The binder covers a largely helical, hydrophobic surface, edged with charged side chains, on a BlaI/MecI/CopY family transcriptional regulator from Clostridia. It is a 76-residue minibinder that meets this surface mainly through its first and third helices.

Target sequence: MSRNHFNELSPCEALIMKLIWEAPQDIPVQELIDQLRDDYGKEYARTTVVTFVGKLKDKRFVDTYRKGKSAFIHPLRSEEEYRRQLLKEEADFWFNGKAVDMVASICESQKLEDDEIKRIKKILNGLNK

Starting binder: SKDEEAKRKTKTIVAWAFLLFALAESGKMSNKTAIKGLKGLIKKAEDMLAKEKNPEIRGMLERAKSFAQSLIEMLL

Structure prediction before any mutation:
């Protein structure tokens, strides 16, 4: 019933989905907990991870099942599908799906003297090095 | 107007987030450099949120911040 916008994944939910997608098979919840701790330094309680997985299930990103004593997470959407949908939805929301409007925003910012824009321009100019 | 300028600045943040991500995905910019840029965009949105009272504009800024954060996670 509730439909969630792709761009509404929290940073933690996005990290968890990355791990679920990178797994070669449906990932056991315990393995997800271990990877969060070992690879990203995120020492979440099991109940906290289960809560995040529940939110992802509500958003239709995953389904869960049990096999023996273990709980497993199955991705319902591919990472490529998520990336495409997120980029499309944000482009539609902000620029009505018109790449020319996105380009216009960037060009307009080139005329601004905002310190933050100057810092970003400096990063981009460094690409010629 | 003040509100129109804030909306334009927010759209600019999002446009730059798209550009940084595209540069990283095409190999023209390292993921590390793109992430640094995206964090700078998030900081800009946070600075604007600290001063913004209009709920519509605050919602736009939160969405822009969330989008940039999602792009960072894709590049990690």
């Amino acid at each position: 019933m509730s439909r969630n916008h792709f761009n509404e994944l929290s940073p933690c939910e996005a990290l968890i989905m990355k791990l679920i997608w990178e797994a070669p098979q449906d990932i056991p919840v315990q393995e997800l907990i271990d990877q969060l701790r070992d690879d990203y330094g995120k020492e979440y309680a099991r109940t906290t991870v289960v809560t995040f997985v529940g939110k992802l299930k509500d958003k239709r990103f995953v389904d869960t099942y049990r096999k023996g004593k273990s709980a497993f997470i199955h991705p319902l959407r591919s990472e490529e599908e998520y990336r495409r949908q997120l980029l499309k939805e944000e482009a539609d929301f902000w620029f009505n799906g018109k790449a020319v409007d996105m380009v216009a925003s960037i060009c307009e910012s080139q005329k601004l003297e905002d310190d933050e824009i100057k810092r970003i321009k400096k990063i981009l100019n460094g690409l010629n090095k | 107007s003040k509100d129109e300028e804030a909306k334009r600045k927010t759209k600019t943040i999002v446009a730059w987030a798209f550009l940084l991500f595209a540069l990283a995905e095409s190999g023209k910019m390292s993921n590390k450099t793109a992430i640094k840029g995206l964090k700078g965009l998030i900081k800009k949105a946070e600075d604007m949120l600290a001063k913004e009272k209009n709920p519509e504009i605050r919602g736009m800024l939160e969405r822009a911040k969330s989008f940039a954060q999602s792009l960072i996670e894709m590049l990690l």

All structures here are modeled, and every statement about binding is a prediction drawn from those models, not a measurement. Each candidate is made from the baseline, the best design so far, and compared with it. Changes always refer to binder residues.

## Candidate 1: R63Y

Versus the starting baseline, R63Y is predicted to bind far worse. In helix 3, R63 forms a salt bridge with target E90 and lies against F93 and W94. The tyrosine variant cannot be placed reliably, so the cause is uncertain, though a rigid ring may fit poorly where a flexible chain lay. The baseline stays.

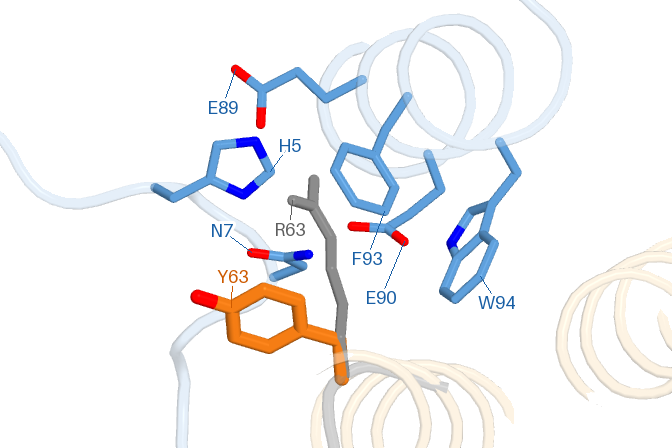
R63Y laid onto the earlier pose near target E90, F93 and W94, with the old side chain gray, the new one orange and target residues blue. These views use one predicted model apiece and draw its polar contacts as dashes; only those that persist from model to model count as bonds in the text.

## Candidate 2: M74L

M74L leaves the binder's predicted hold on the target tighter. Near the end of helix 3, methionine touches target R83 and L86, whereas leucine meets E79, Y82 and R83. Binder F21 also gains contact with R83. The branched side chain may seat this end of the helix more snugly. M74L enters the baseline.

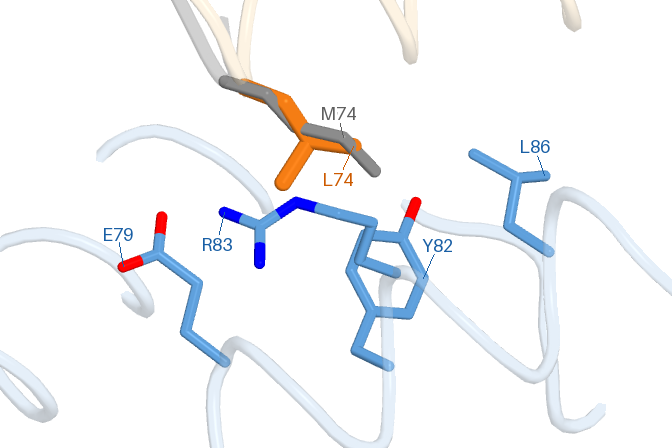
M74L beside target E79, Y82, R83 and L86.

## Candidate 3: A15K + L71F

With A15K + L71F, the target is expected to find the binder a far looser partner. A15 in helix 1 sits against target M102 and I106, while L71 in helix 3 only grazes L86 and L87. No dependable pose emerges for the variant. Burying a long, charged lysine is a plausible cause, but the phenylalanine may contribute. Neither is kept.

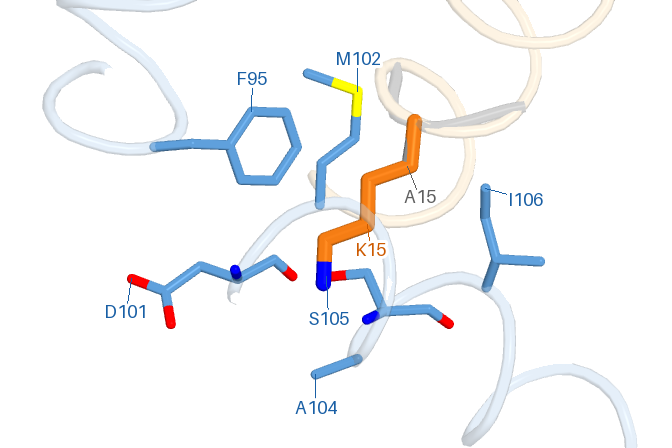
A15K laid onto the earlier pose, near target F95, M102 and I106.

## Candidate 4: W16F

W16F probably leaves modeled binding about as tight. In helix 1, tryptophan contacts target I106, S109, I120 and L124 and hydrogen-bonds to S109. Phenylalanine loses that bond and exchanges L124 for I117. Binder L19 and L20 pick up target L124 and I120 respectively, which may compensate. W16 stays.

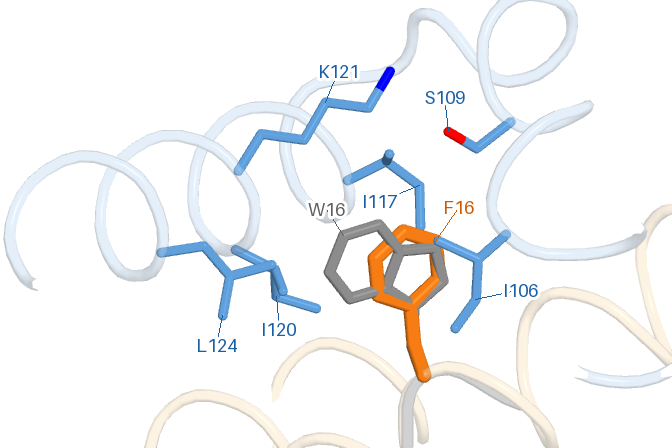
W16F among target I106, S109, I117, I120 and L124.

## Candidate 5: A15M + R63I

Against the baseline, A15M + R63I is predicted to bind far worse. M15 adds target F95 to alanine's contacts, while I63 stays against R3, F93 and W94 but cannot pair with E90. The pose shifts, costing binder W16 its bond to target S109 and binder L74 its contact with E79. Crowding at 15, a poor fit at 63 or both could be responsible. Both changes are dropped.

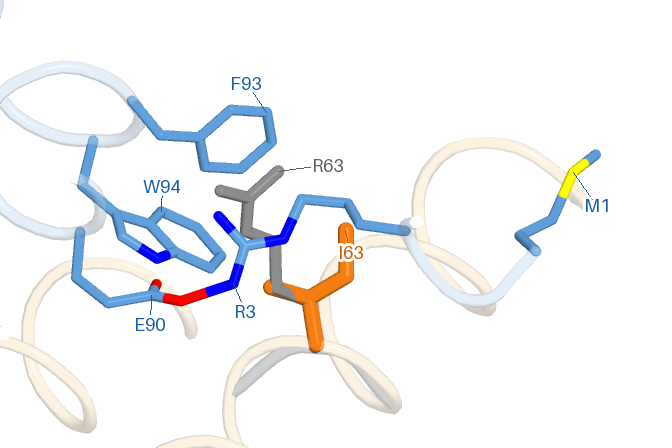
R63I near target R3, E90, F93 and W94, with the old binder laid onto the new pose.

## Candidate 6: S66Q

S66Q leaves the computed hold about as it was. This helix 3 position trades a hydrogen bond to target R3 for contact with E8, and binder T33 gains target I123. The exchange appears to be roughly even, and S66 remains.

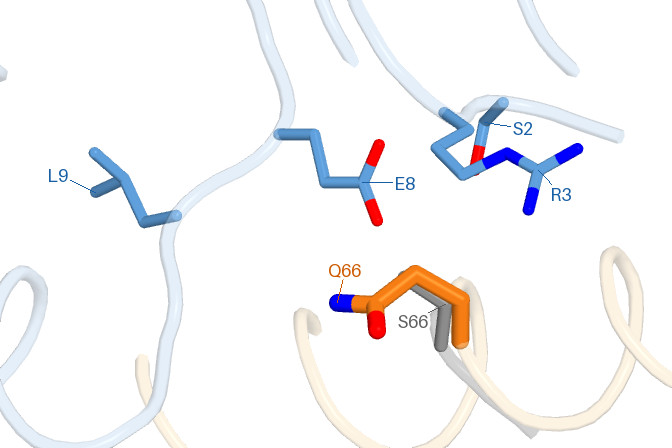
S66Q beside target R3 and E8.

## Candidate 7: K28E + E73I

If K28E + E73I is introduced, the target should find the binder a tighter partner, by prediction. Loop residue K28 hardly reaches target L127, whereas E28 forms a salt bridge with R119. In helix 3, I73 keeps glutamate's contact with target A14 and adds L15. The pose shifts too: binder T12 bonds to the target S105 backbone, and binder L19 reaches I120 and L124. Charge pairing and added hydrophobic contact could each help, and both changes carry forward.

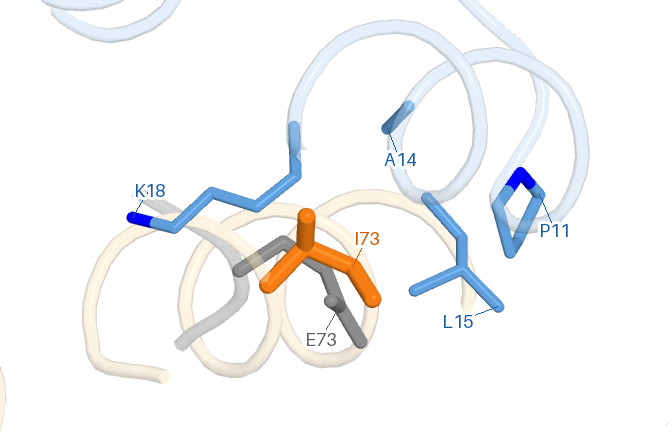
E73I facing target P11, A14, L15 and K18.

## Candidate 8: A64F + S70K

A64F + S70K is expected to leave the binder gripping more tightly. Both lie in helix 3. K70 keeps serine's contact with target L86 and extends to A14 and the backbone of L9, where it makes a hydrogen bond. Binder I73 gains target P11. F64 only brushes target W94, which alanine rested against. The contacts suggest that lysine's reach matters more, but the changes arrive together, and both join the baseline.

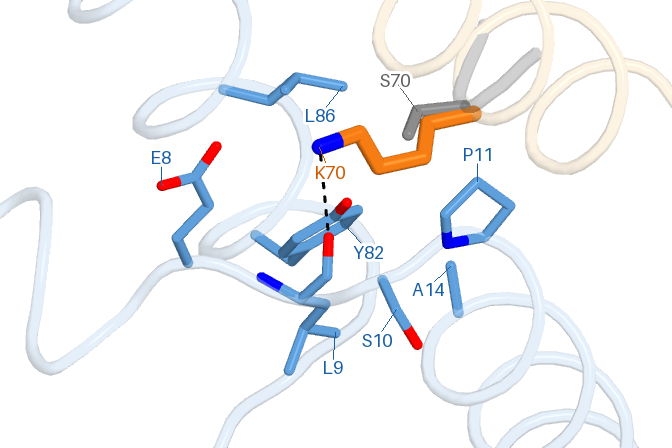
S70K near target L9, A14 and L86.

## Candidate 9: K70S + I73E

Versus the baseline, K70S + I73E binds worse in the model. Restoring these starting residues leaves position 70 with only target L86, and position 73 with only A14. The bond to L9 and the contacts with P11, L15 and K18 go, and binder L76 leaves target Y40. This supports the value of K70 and I73 as a pair, and both stay.

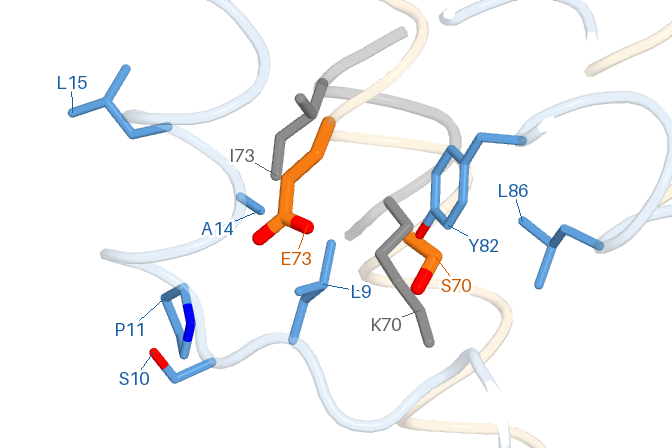
K70S + I73E opposite target L9, P11, A14, L15 and L86.

## Candidate 10: V14A + E62R

V14A + E62R leaves the predicted hold essentially unchanged. In helix 1, the smaller alanine keeps target W94 but loses F95, while position 62 in helix 3 has no lasting target contact either way. Binder F64 replaces R63 against W94, and K70 gains a salt bridge with target E8, perhaps balancing the loss. Neither change is adopted.

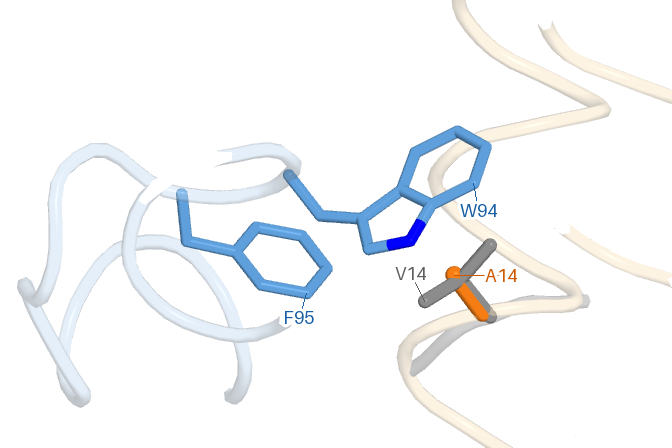
V14A beside target W94 and F95.

## Candidate 11: L71I

With L71I, the target is expected to find the binder much the same partner. Leucine and isoleucine both just skim target L86 and L87, so moving the branch point presumably alters little at the interface. L71 is retained.

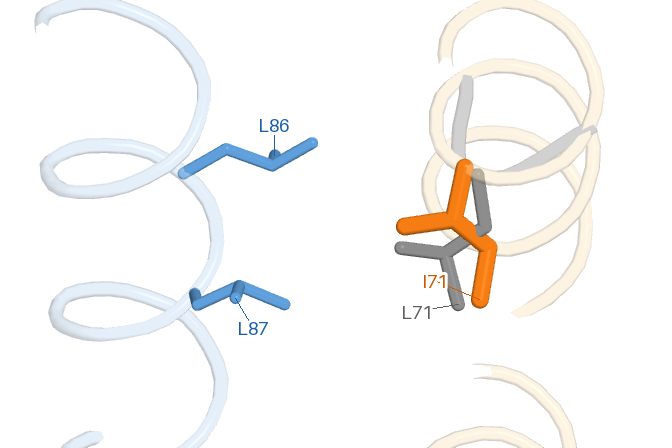
L71I near target L86 and L87.

## Candidate 12: A15Q + F18Y

A15Q + F18Y probably leaves modeled binding less tight. In helix 1, Q15 keeps alanine's neighbors and adds hydrogen bonds to target S105 and the M102 backbone. Y18 bonds to the backbone of target L87 and A91 but loses phenylalanine's contact with F95. Binder W16 loses its S109 bond, and L19 and L23 lose hydrophobic contacts, although E25 gains target L127. The new bonds may not repay the cost of burying larger, polar groups. The baseline stands.

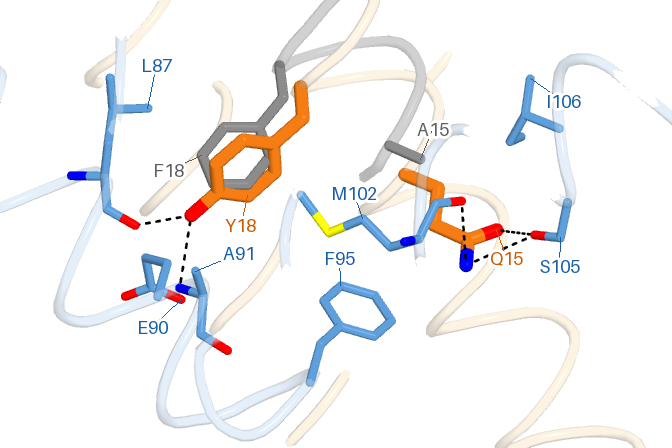
A15Q + F18Y among target L87, A91, F95, M102 and S105.

## Candidate 13: F21Y

Compared with the baseline, F21Y is predicted to bind about equally well. Either ring at this helix 1 position lies against target R83, L87 and L127, though binder E25 loses its packing against R83. The hydroxyl seems tolerated without benefit, and F21 stays.

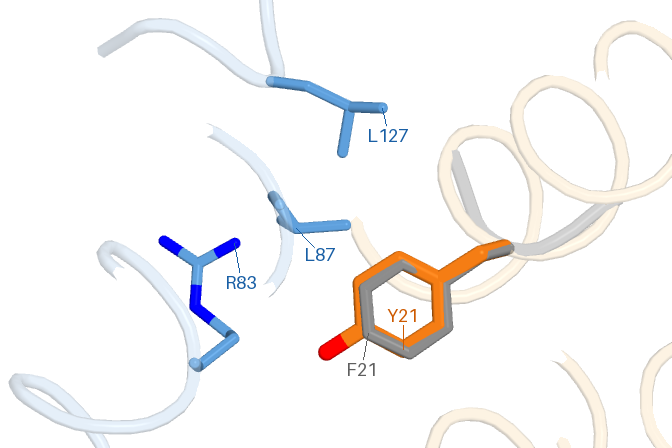
F21Y beside target R83, L87 and L127.

## Candidate 14: L19Y

L19Y leaves the computed grip about where it was. Tyrosine in helix 1 keeps leucine's contacts with target I106, I120 and L124 and adds I123. There appears to be room for a ring, but the extra contact brings no clear gain. L19 remains.

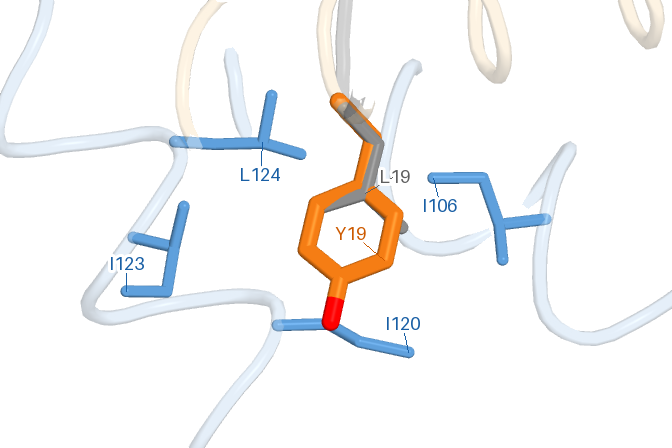
L19Y among target I106, I120, I123 and L124.

## Candidate 15: L71I + I73F

If L71I + I73F is built in, the binder is predicted to become a looser partner. Position 71 stays at the fringe of target L86 and L87. F73 keeps target P11, A14 and L15 but loses K18, and binder K70 loses A14. Since L71I alone is neutral, I73F is the likelier cause, perhaps because its ring fits this patch less closely. Neither is kept.

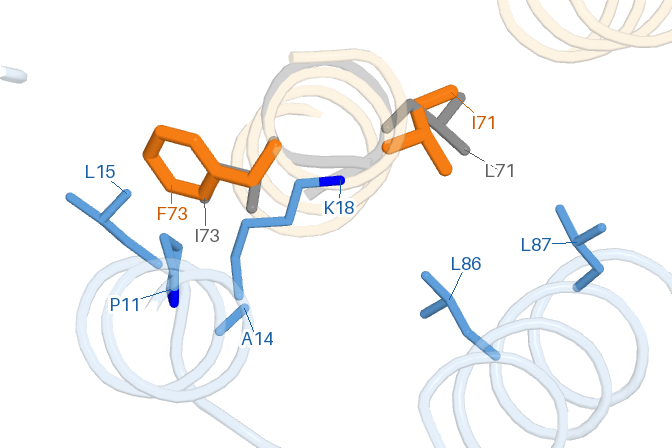
L71I + I73F with target P11, A14, L15, K18, L86 and L87.

## Candidate 16: F18W + F67W

F18W + F67W is expected to leave the binder less tightly attached. W18 gives up target E90, A91 and F95 for L124 and L127. In helix 3, W67 gains a hydrogen bond to the target L86 backbone but loses L87. Binder V14, L19 and F21 also shed contacts, while the L74 backbone gains a bond to target R83. The larger rings may disturb the central packing, though their effects cannot be separated. Both phenylalanines stay.

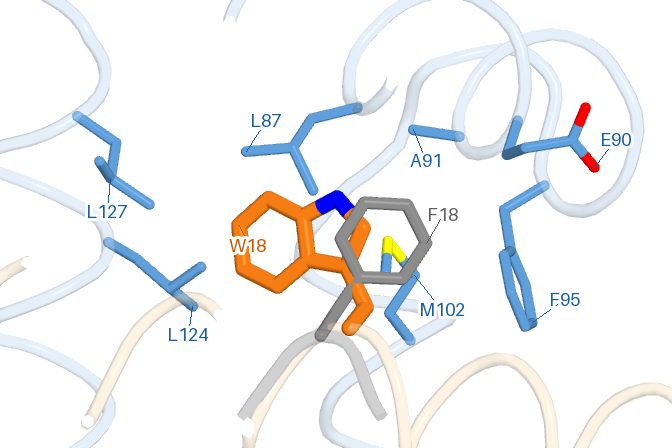
F18W amid target L87, F95, M102, L124 and L127.

## Candidate 17: V14W + R63Q

Versus the baseline, V14W + R63Q binds about as well in the model. W14 keeps valine's contacts with target W94 and F95 and adds E90. Q63 exchanges the E90 salt bridge and the aromatic contacts for a hydrogen bond to target R3, and binder T10 leaves W94. That salt bridge is therefore dispensable here, possibly because tryptophan compensates. The baseline is unchanged.

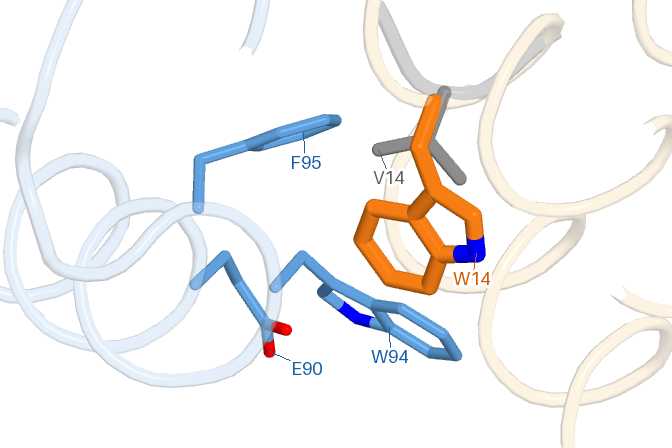
V14W beside target E90, W94 and F95.

## Candidate 18: T12R + F64I

T12R + F64I leaves the predicted hold much as it was. In helix 1, R12 trades threonine's bond to the target S105 backbone for a salt bridge with E108, which binder R8 also joins. I64 meets target W94 more fully than phenylalanine does. Losses elsewhere may cancel these gains: binder T10 leaves W94, L19 leaves I120, and W16 loses its S109 bond. Neither change carries forward.

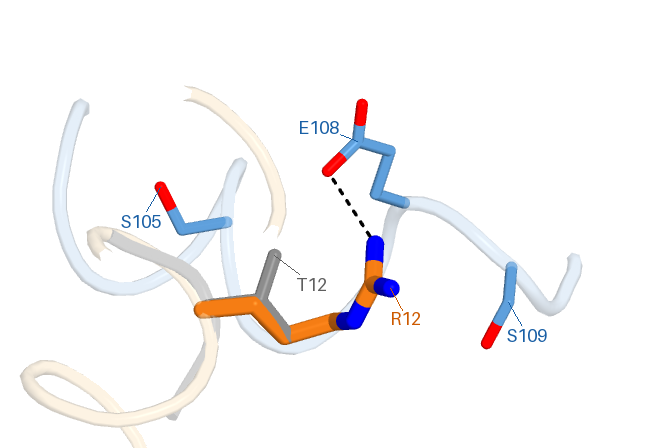
T12R near target S105, E108 and S109.

## Candidate 19: F21Y + F64A

With F21Y + F64A, the target is expected to find the binder a roughly equivalent partner. Y21 keeps the ring's contacts and adds a hydrogen bond to target R83, while A64 settles against W94, which F64 only skims. Binder E25 and K70 lose packing against target R83 and A14 respectively. As F21Y alone is also neutral, the large ring at 64 seems unnecessary, pointing to S70K as the source of candidate 8's gain. The baseline holds.

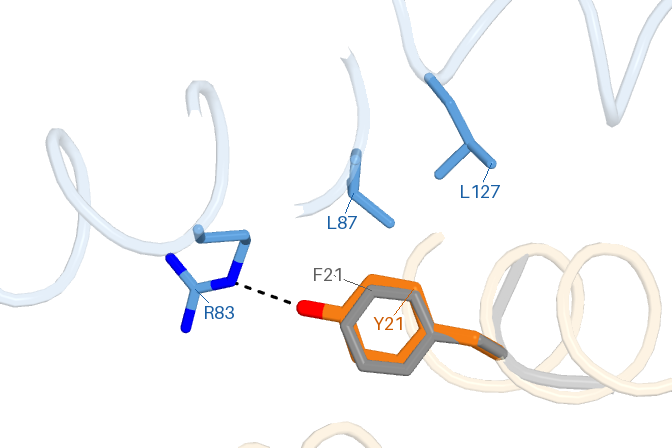
F21Y with target R83, L87 and L127.

## The resulting design

The best design is candidate 8, which carries K28E + A64F + S70K + E73I + M74L and is predicted to bind far better than the start.

Final binder: SKDEEAKRKTKTIVAWAFLLFALAESGEMSNKTAIKGLKGLIKKAEDMLAKEKNPEIRGMLERFKSFAQKLIILLL

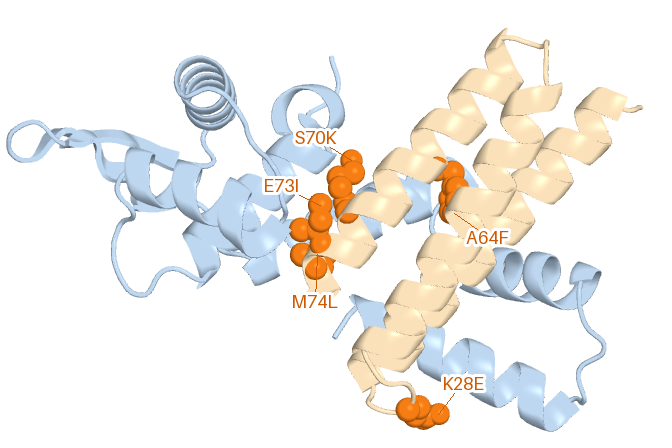
The whole final complex, with the target pale blue, the binder pale orange and the side chains that differ from the start as orange spheres.

## What the predictions favor

The predictions favor a hydrophobic center on helix 1. Binder A15 fits against target F95, M102 and I106, and F18 spans L87, E90, A91, F95 and M102, with F67 alongside from helix 3. Around them, binder W16, L19 and F21 extend the nonpolar contact and accept some variation: phenylalanine at 16, or tyrosine at 19 or 21.

The predicted gains lie at the edges. Leucine at 74 helps by itself, against target E79, Y82 and R83. The models also favor a long lysine at 70 reaching the target L9 backbone, a branched aliphatic residue at 73 over P11, A14 and L15, and an acid at 28 facing R119, although these rest on paired changes. The substitutions tried at 14, 62, 64 and 66, along with T12R and L71I, show no clear benefit of their own.

The models argue against enlarging A15 or the phenylalanines at 18 and 67, since every such candidate fares worse, albeit always with a second change present. They also disfavor phenylalanine at 73 and tyrosine at 63, where flexible, polar arginine is the safest choice and glutamine is tolerated alongside W14. Extra hydrogen bonds in the center are no assurance of improvement: the favored binder keeps that region closely fitted and nonpolar, and makes its polar contacts around the rim.